# Side-chain swaps in a minibinder against a Micromonospora addiction module component

The target was an addiction module component from Micromonospora, possibly a single domain of it.

Target sequence: MKVHDPSSQAMQKDYEISDIERLMGKRDWKNYDEVISWLKKEGDEDRRFTPGEVQHMIDDLSRARDKRMDFVRDPEQLYQKLKSSR

Starting binder sequence: SVEEEIRREAEEVIEEEIRGLPEEARRKIRRIFRMAVEIILHFKGSLPGKLLFYALFINGASKKIKSERDREVMRRIFKRLLRVFRRILRAA

Every structure and binding outcome described here was computed rather than measured.

## Trial 1: L52→W

The L52→W variant's predicted grip on the target was looser than the starting design's. Leucine, on the binder's third helix, had nestled against target L23, M57 and L61. Tryptophan gave no reliable bound structure, suggesting that its ring was too bulky for this hydrophobic patch.

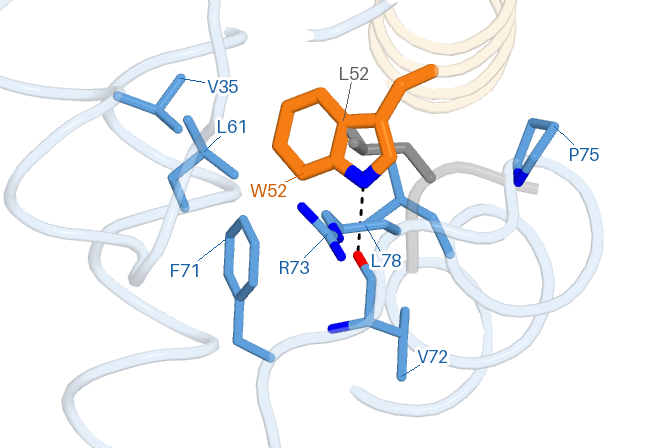
L52→W is shown near target L61, F71 and L78, with the old side chain gray, the new one orange and target residues blue. Here and below, any dashes link polar atoms that lie close in one sampled model; a bond that most other predictions lack is treated as absent in the text.

## Trial 2: V37→P/I40→V/N59→Q/R86→S

In a word, the prediction for V37→P/I40→V/N59→Q/R86→S was better, and this variant became the current lead. Binder N59 had hydrogen-bonded to the backbone of target M24. The longer glutamine bonded instead to the backbone of W29 and lay against M24, D28 and W29.

Binder position 86 gave up a salt bridge to target E16 and a hydrogen bond to K13's backbone, while positions 37 and 40 made no lasting contact before or after. Glutamine's reach may have helped, but no swap could be credited alone.

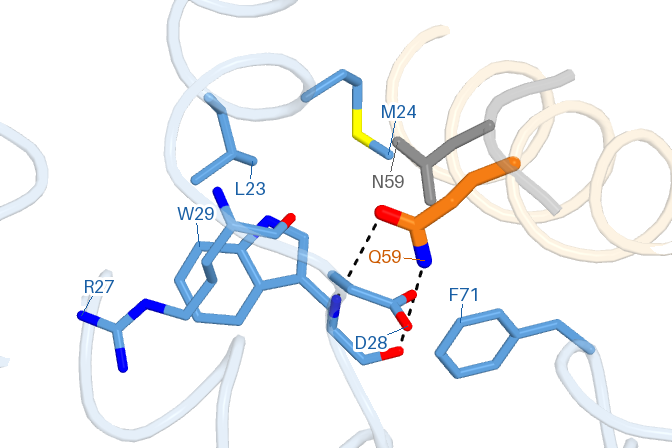
N59→Q is shown with target M24, D28 and W29.

## Trial 3: G45→D

With G45→D, predicted binding got worse. This binder loop glycine had only grazed target D60 and R63, and the variant could not be placed with confidence. Aspartate may have been repelled by D60, or the loop may have needed glycine's flexibility.

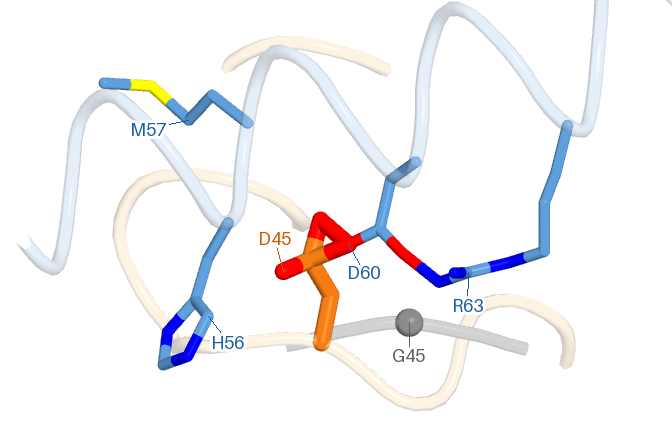
G45→D is shown with target H56, M57, D60 and R63.

## Trial 4: G49→F

G49→F left the binder's modelled hold far looser than the current lead's. Glycine, early in the third helix, had brushed target M57 and D60. No dependable complex emerged with phenylalanine, probably because the helix approached too closely to accommodate a ring.

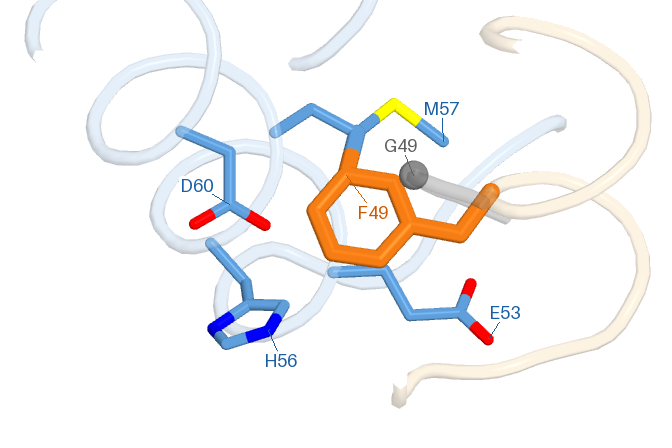
G49→F is shown with target E53, H56, M57 and D60.

## Trial 5: P48→F

Introduced into this binder, P48→F was a large setback for predicted binding. Proline had rested against target E53 and M57, whereas the variant had no well-defined binding position. Proline is compact and suits the start of a helix, and phenylalanine may have sacrificed both advantages.

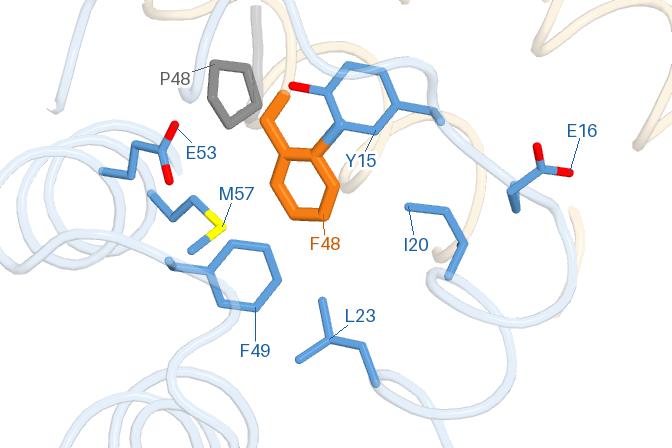
P48→F is shown with target F49, E53 and M57.

## Trial 6: E38→N/P48→I/F53→Y/R83→I

The E38→N/P48→I/F53→Y/R83→I variant's computed grip was looser than the current lead's. Binder position 38 still touched target Y79, I48 added target F49 to proline's partners, and I83 newly reached target I17. Binder Y53 hydrogen-bonded to target Y32 and kept L78, but exchanged L82 for V72.

Elsewhere, binder Q59 lost its contact with target D28 and its bond to W29's backbone. That loss may have outweighed the gains, although the responsible swap remained unknown.

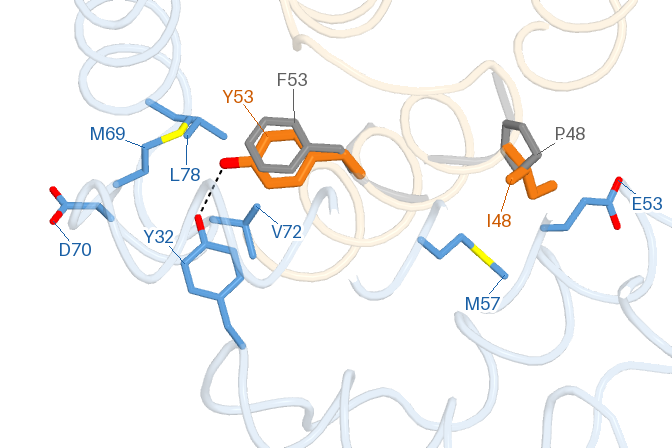
F53→Y and P48→I are shown with target Y32, E53, M57, V72 and L78.

## Trial 7: I39→V

The computed verdict on I39→V was better, making this variant the current lead. On the binder's second helix, isoleucine had touched target Y79 and L82, and valine kept only L82. Binder K44 also lost its backbone hydrogen bond to target R63. These losses did not explain the gain, though a shorter side chain may have eased crowding.

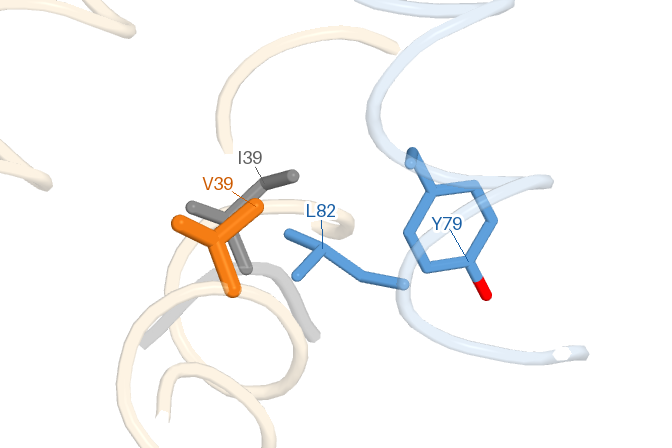
I39→V is shown with target Y79 and L82.

## Trial 8: K64→R

When it came to K64→R, predicted binding stayed about where it was, and the swap was not kept. Neither positively charged side chain in this binder loop engaged the target steadily. Elsewhere, binder K44 regained its bond to target R63, while binder R83 lost a salt bridge to target D14.

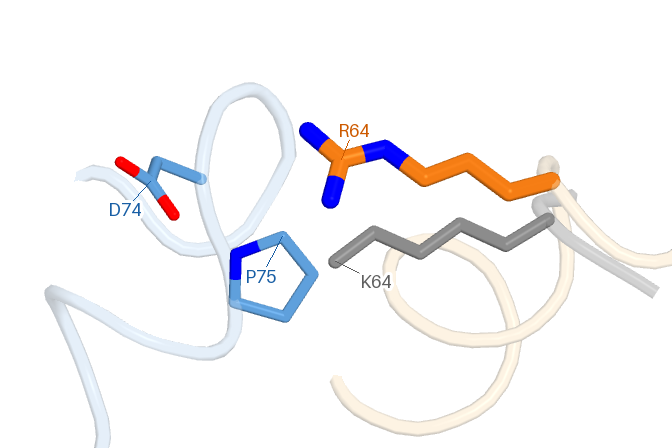
K64→R is shown with target D74 and P75.

## Trial 9: F53→A

F53→A left the predicted hold tighter, and the variant became the current lead. Phenylalanine, on the binder's third helix, had pressed against target Y32, L78 and L82, whereas alanine only skimmed Y32.

The binder's other contacts rearranged: L56 traded target F71 for Y32, V39 traded target L82 for F71, and F57 also reached F71. Removing the ring may have let the surrounding side chains settle more comfortably.

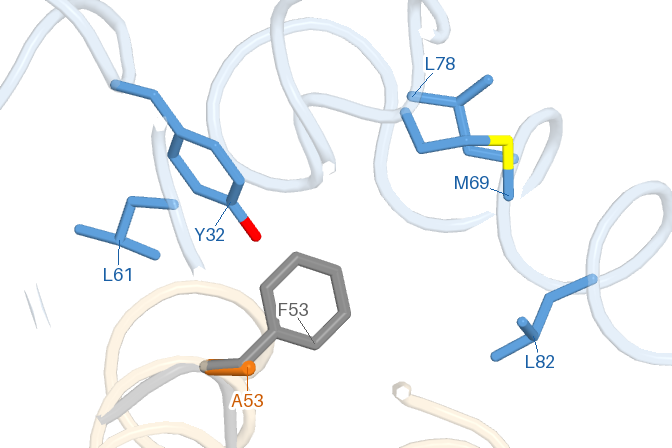
F53→A is shown with target Y32, L78 and L82.

## Trial 10: H42→Q/A53→I

H42→Q/A53→I was an improvement for modelled binding and was carried forward as the current lead. Binder Q42 touched target L82, as histidine had. Binder I53 fitted against target Y32 and L61, while binder V39 moved to target L78 and L82 and binder F43 gained target M69.

Isoleucine plausibly filled space left by alanine without the bulk of a ring, but its contribution was not separated from glutamine's.

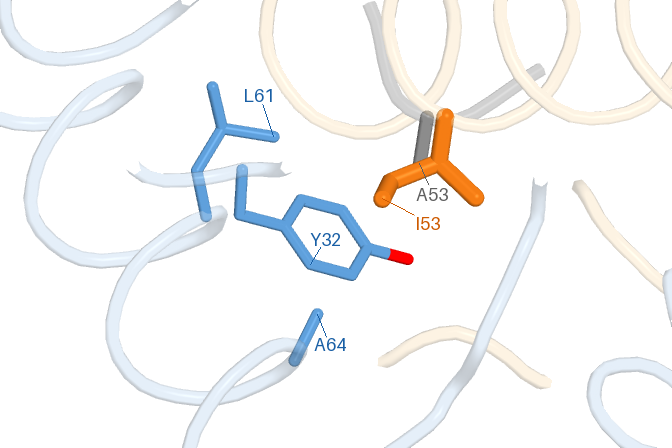
A53→I is shown with target Y32, L61 and A64.

## Trial 11: L56→M

The L56→M variant's predicted grip was far looser than the current lead's. Leucine, midway along the binder's third helix, had sat among target M24, W29, Y32, V35 and F71. Methionine gained L61 but lost M24 and W29, and binder I53 slipped off target Y32. The pocket apparently preferred leucine's branched shape to a flexible, straight chain.

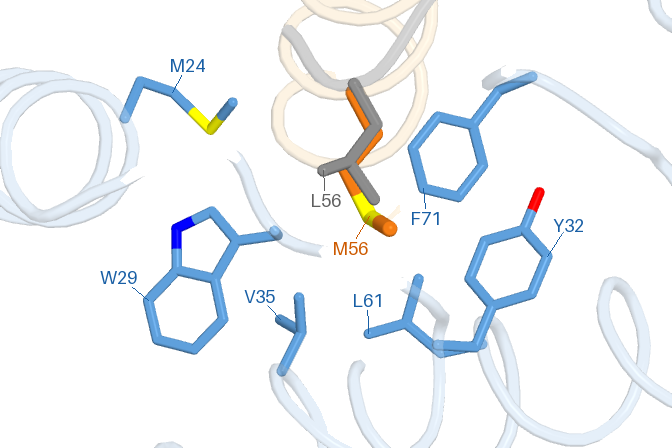
L56→M is shown with target M24, W29, Y32, V35, L61 and F71.

## Trial 12: K44→I/G45→A/F78→A/L82→D

In short, the prediction for K44→I/G45→A/F78→A/L82→D was far worse, and no trustworthy complex emerged. In the binder's loop, K44 had bonded through its backbone to target R63, and G45 had skimmed target D60 and R63. On its fourth helix, F78 had grazed target E21 and M24, and L82 had covered target I17, I20 and E21.

Placing aspartate against hydrophobic residues and beside a glutamate was a likely cost, though the other swaps could have contributed.

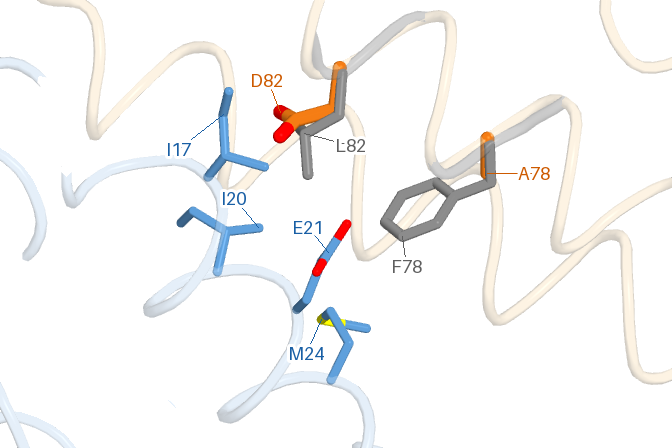
L82→D and F78→A are shown with target I17, I20, E21 and M24, with the variant superimposed on the earlier design's pose.

## Trial 13: Q59→M

With Q59→M, computed binding got far worse. Binder Q59 had lain against target M24, D28 and W29 and hydrogen-bonded to W29's backbone. Methionine retained only M24. Because it has similar reach but no amide, the result suggested that this position needed a hydrogen-bonding tip.

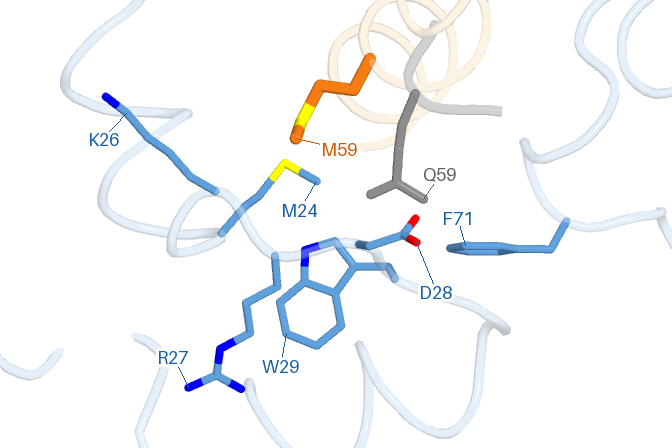
Q59→M is shown with target M24, D28 and W29.

## Trial 14: P48→R/K79→V/R83→F/R90→A

P48→R/K79→V/R83→F/R90→A left the predicted hold far looser than the current lead's, with the binder's placement unresolved. Binder P48 had touched target F49, E53 and M57. On the binder's fourth helix, K79 had met target E21, R83 had met I17, and R90 had lain against K13 while forming a salt bridge with E16.

Crowding at position 48 and the removal of positive charges near target glutamates were both plausible causes.

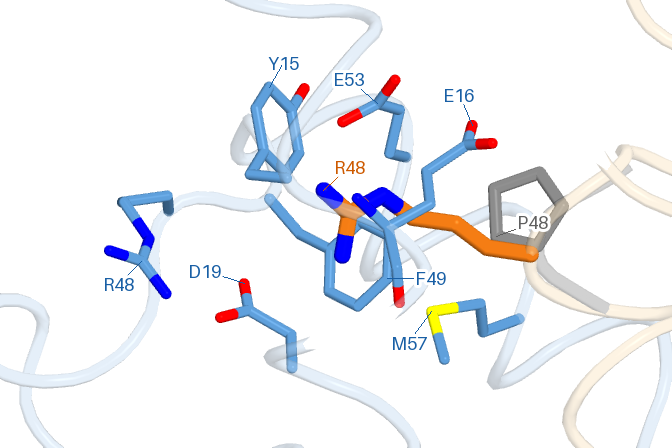
P48→R is shown with target F49, E53 and M57, with the variant overlaid on the earlier design's pose.

## Trial 15: E38→S/F43→E/S46→F/R90→E

E38→S/F43→E/S46→F/R90→E was a large setback for predicted binding. Binder position 38 lost target Y79, and position 90 lost target K13 and E16. Binder E43 formed salt bridges with target R63 and K67 but abandoned phenylalanine's contacts with D60, M69 and L82.

Binder F46 lay against target E53, H56 and M57 and kept the backbone hydrogen bond to D60, but lacked serine's side-chain bond. The new contacts apparently could not offset the combined losses.

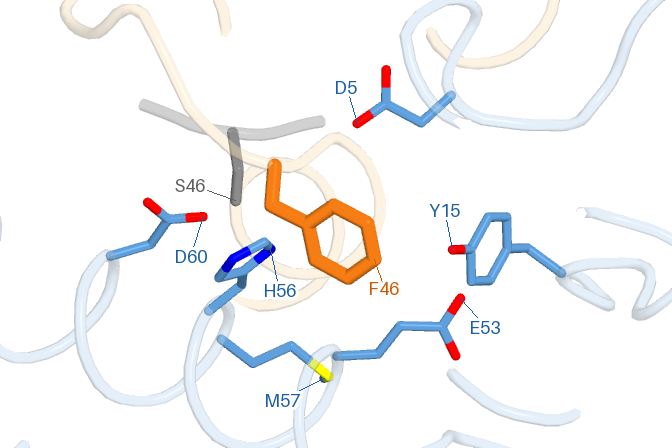
S46→F is shown with target E53, H56, M57 and D60.

## Trial 16: R31→F/Q42→E/L52→A/R83→T

The R31→F/Q42→E/L52→A/R83→T variant's modelled grip was far looser, and its bound position was uncertain. Binder R31 had formed a salt bridge with target E76, while binder Q42 and R83 had touched target L82 and I17, respectively. Binder L52 had filled the space among target I20, L23, M57 and L61.

Alanine probably left a cavity and phenylalanine could not pair with E76, but these effects were not tested separately.

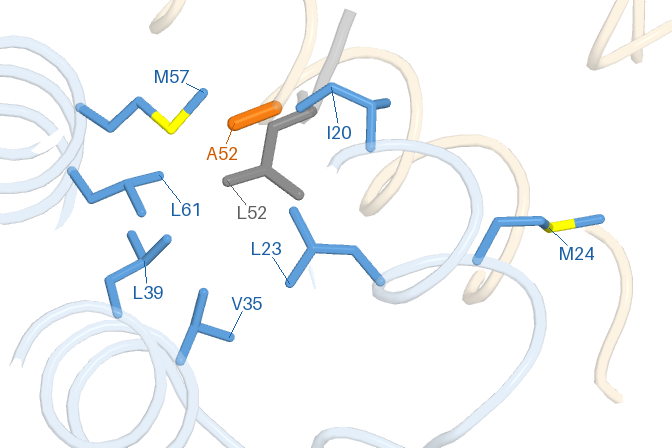
L52→A is shown with target I20, L23, M57 and L61.

## Trial 17: I53→V

The computed verdict on I53→V was far worse. Binder I53 had contacted target Y32 and L61, whereas valine touched F71 instead. The binder's V39, F43 and Q59 also lost contact with target L78, M69 and W29, respectively.

Isoleucine's extra carbon seemed to steady the whole arrangement. Since alanine had earlier outperformed phenylalanine, however, size alone could not explain this position.

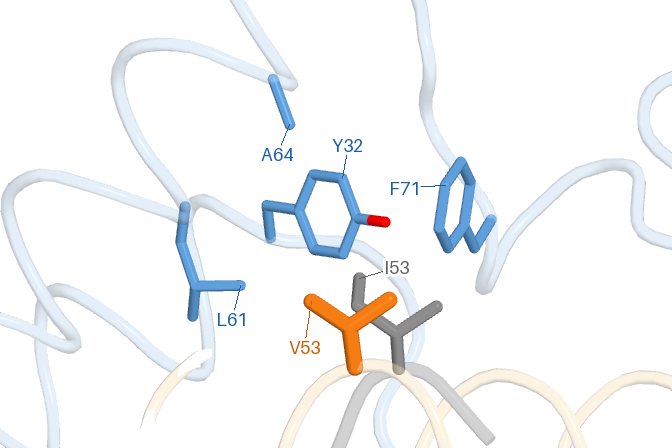
I53→V is shown with target Y32, L61, A64 and F71.

## The final design and the target's preferences

The best design came from trial 10 and carried V37→P/I39→V/I40→V/H42→Q/F53→I/N59→Q/R86→S. It was predicted to bind far better than the starting design, with a confidently modelled interface.

Final binder sequence: SVEEEIRREAEEVIEEEIRGLPEEARRKIRRIFRMAPEVVLQFKGSLPGKLLIYALFIQGASKKIKSERDREVMRRIFKRLLRVFSRILRAA

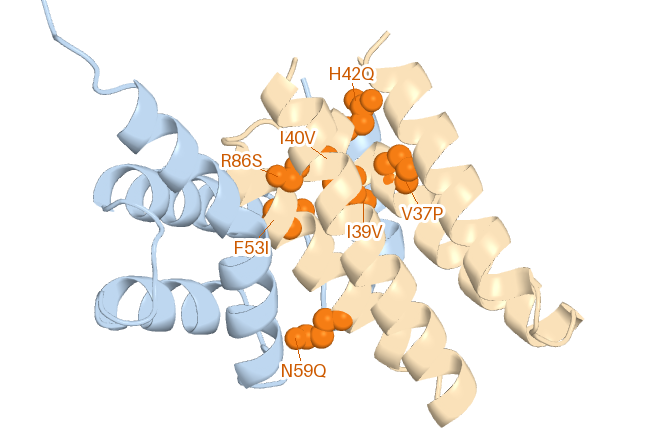
The final complex is shown with the target pale blue, the binder pale orange and side chains that differ from the start as orange spheres.

The predictions favored precisely shaped aliphatic side chains on the binder's third helix: L52 against target I20, L23, M57 and L61, I53 against target Y32 and L61, and L56 in the pocket lined by target W29, Y32 and F71. Beside them, they favored glutamine at binder position 59, bonded to the backbone of target W29, and valine over isoleucine at position 39. Near target M57 and D60, the binder's compact G45, P48 and G49 were preferred.

Other binder residues appeared worth keeping, although they were only changed in combination. These included hydrophobic F43 and L82, S46 with its hydrogen bonds to target D60, and R31 and R90, paired with target E76 and E16.

The predictions argued against aromatic rings at binder positions 48, 49, 52 and 53, and against aspartate at 45. Even modest substitutions, namely valine at 53 or methionine at 56 or 59, were predicted to weaken binding greatly.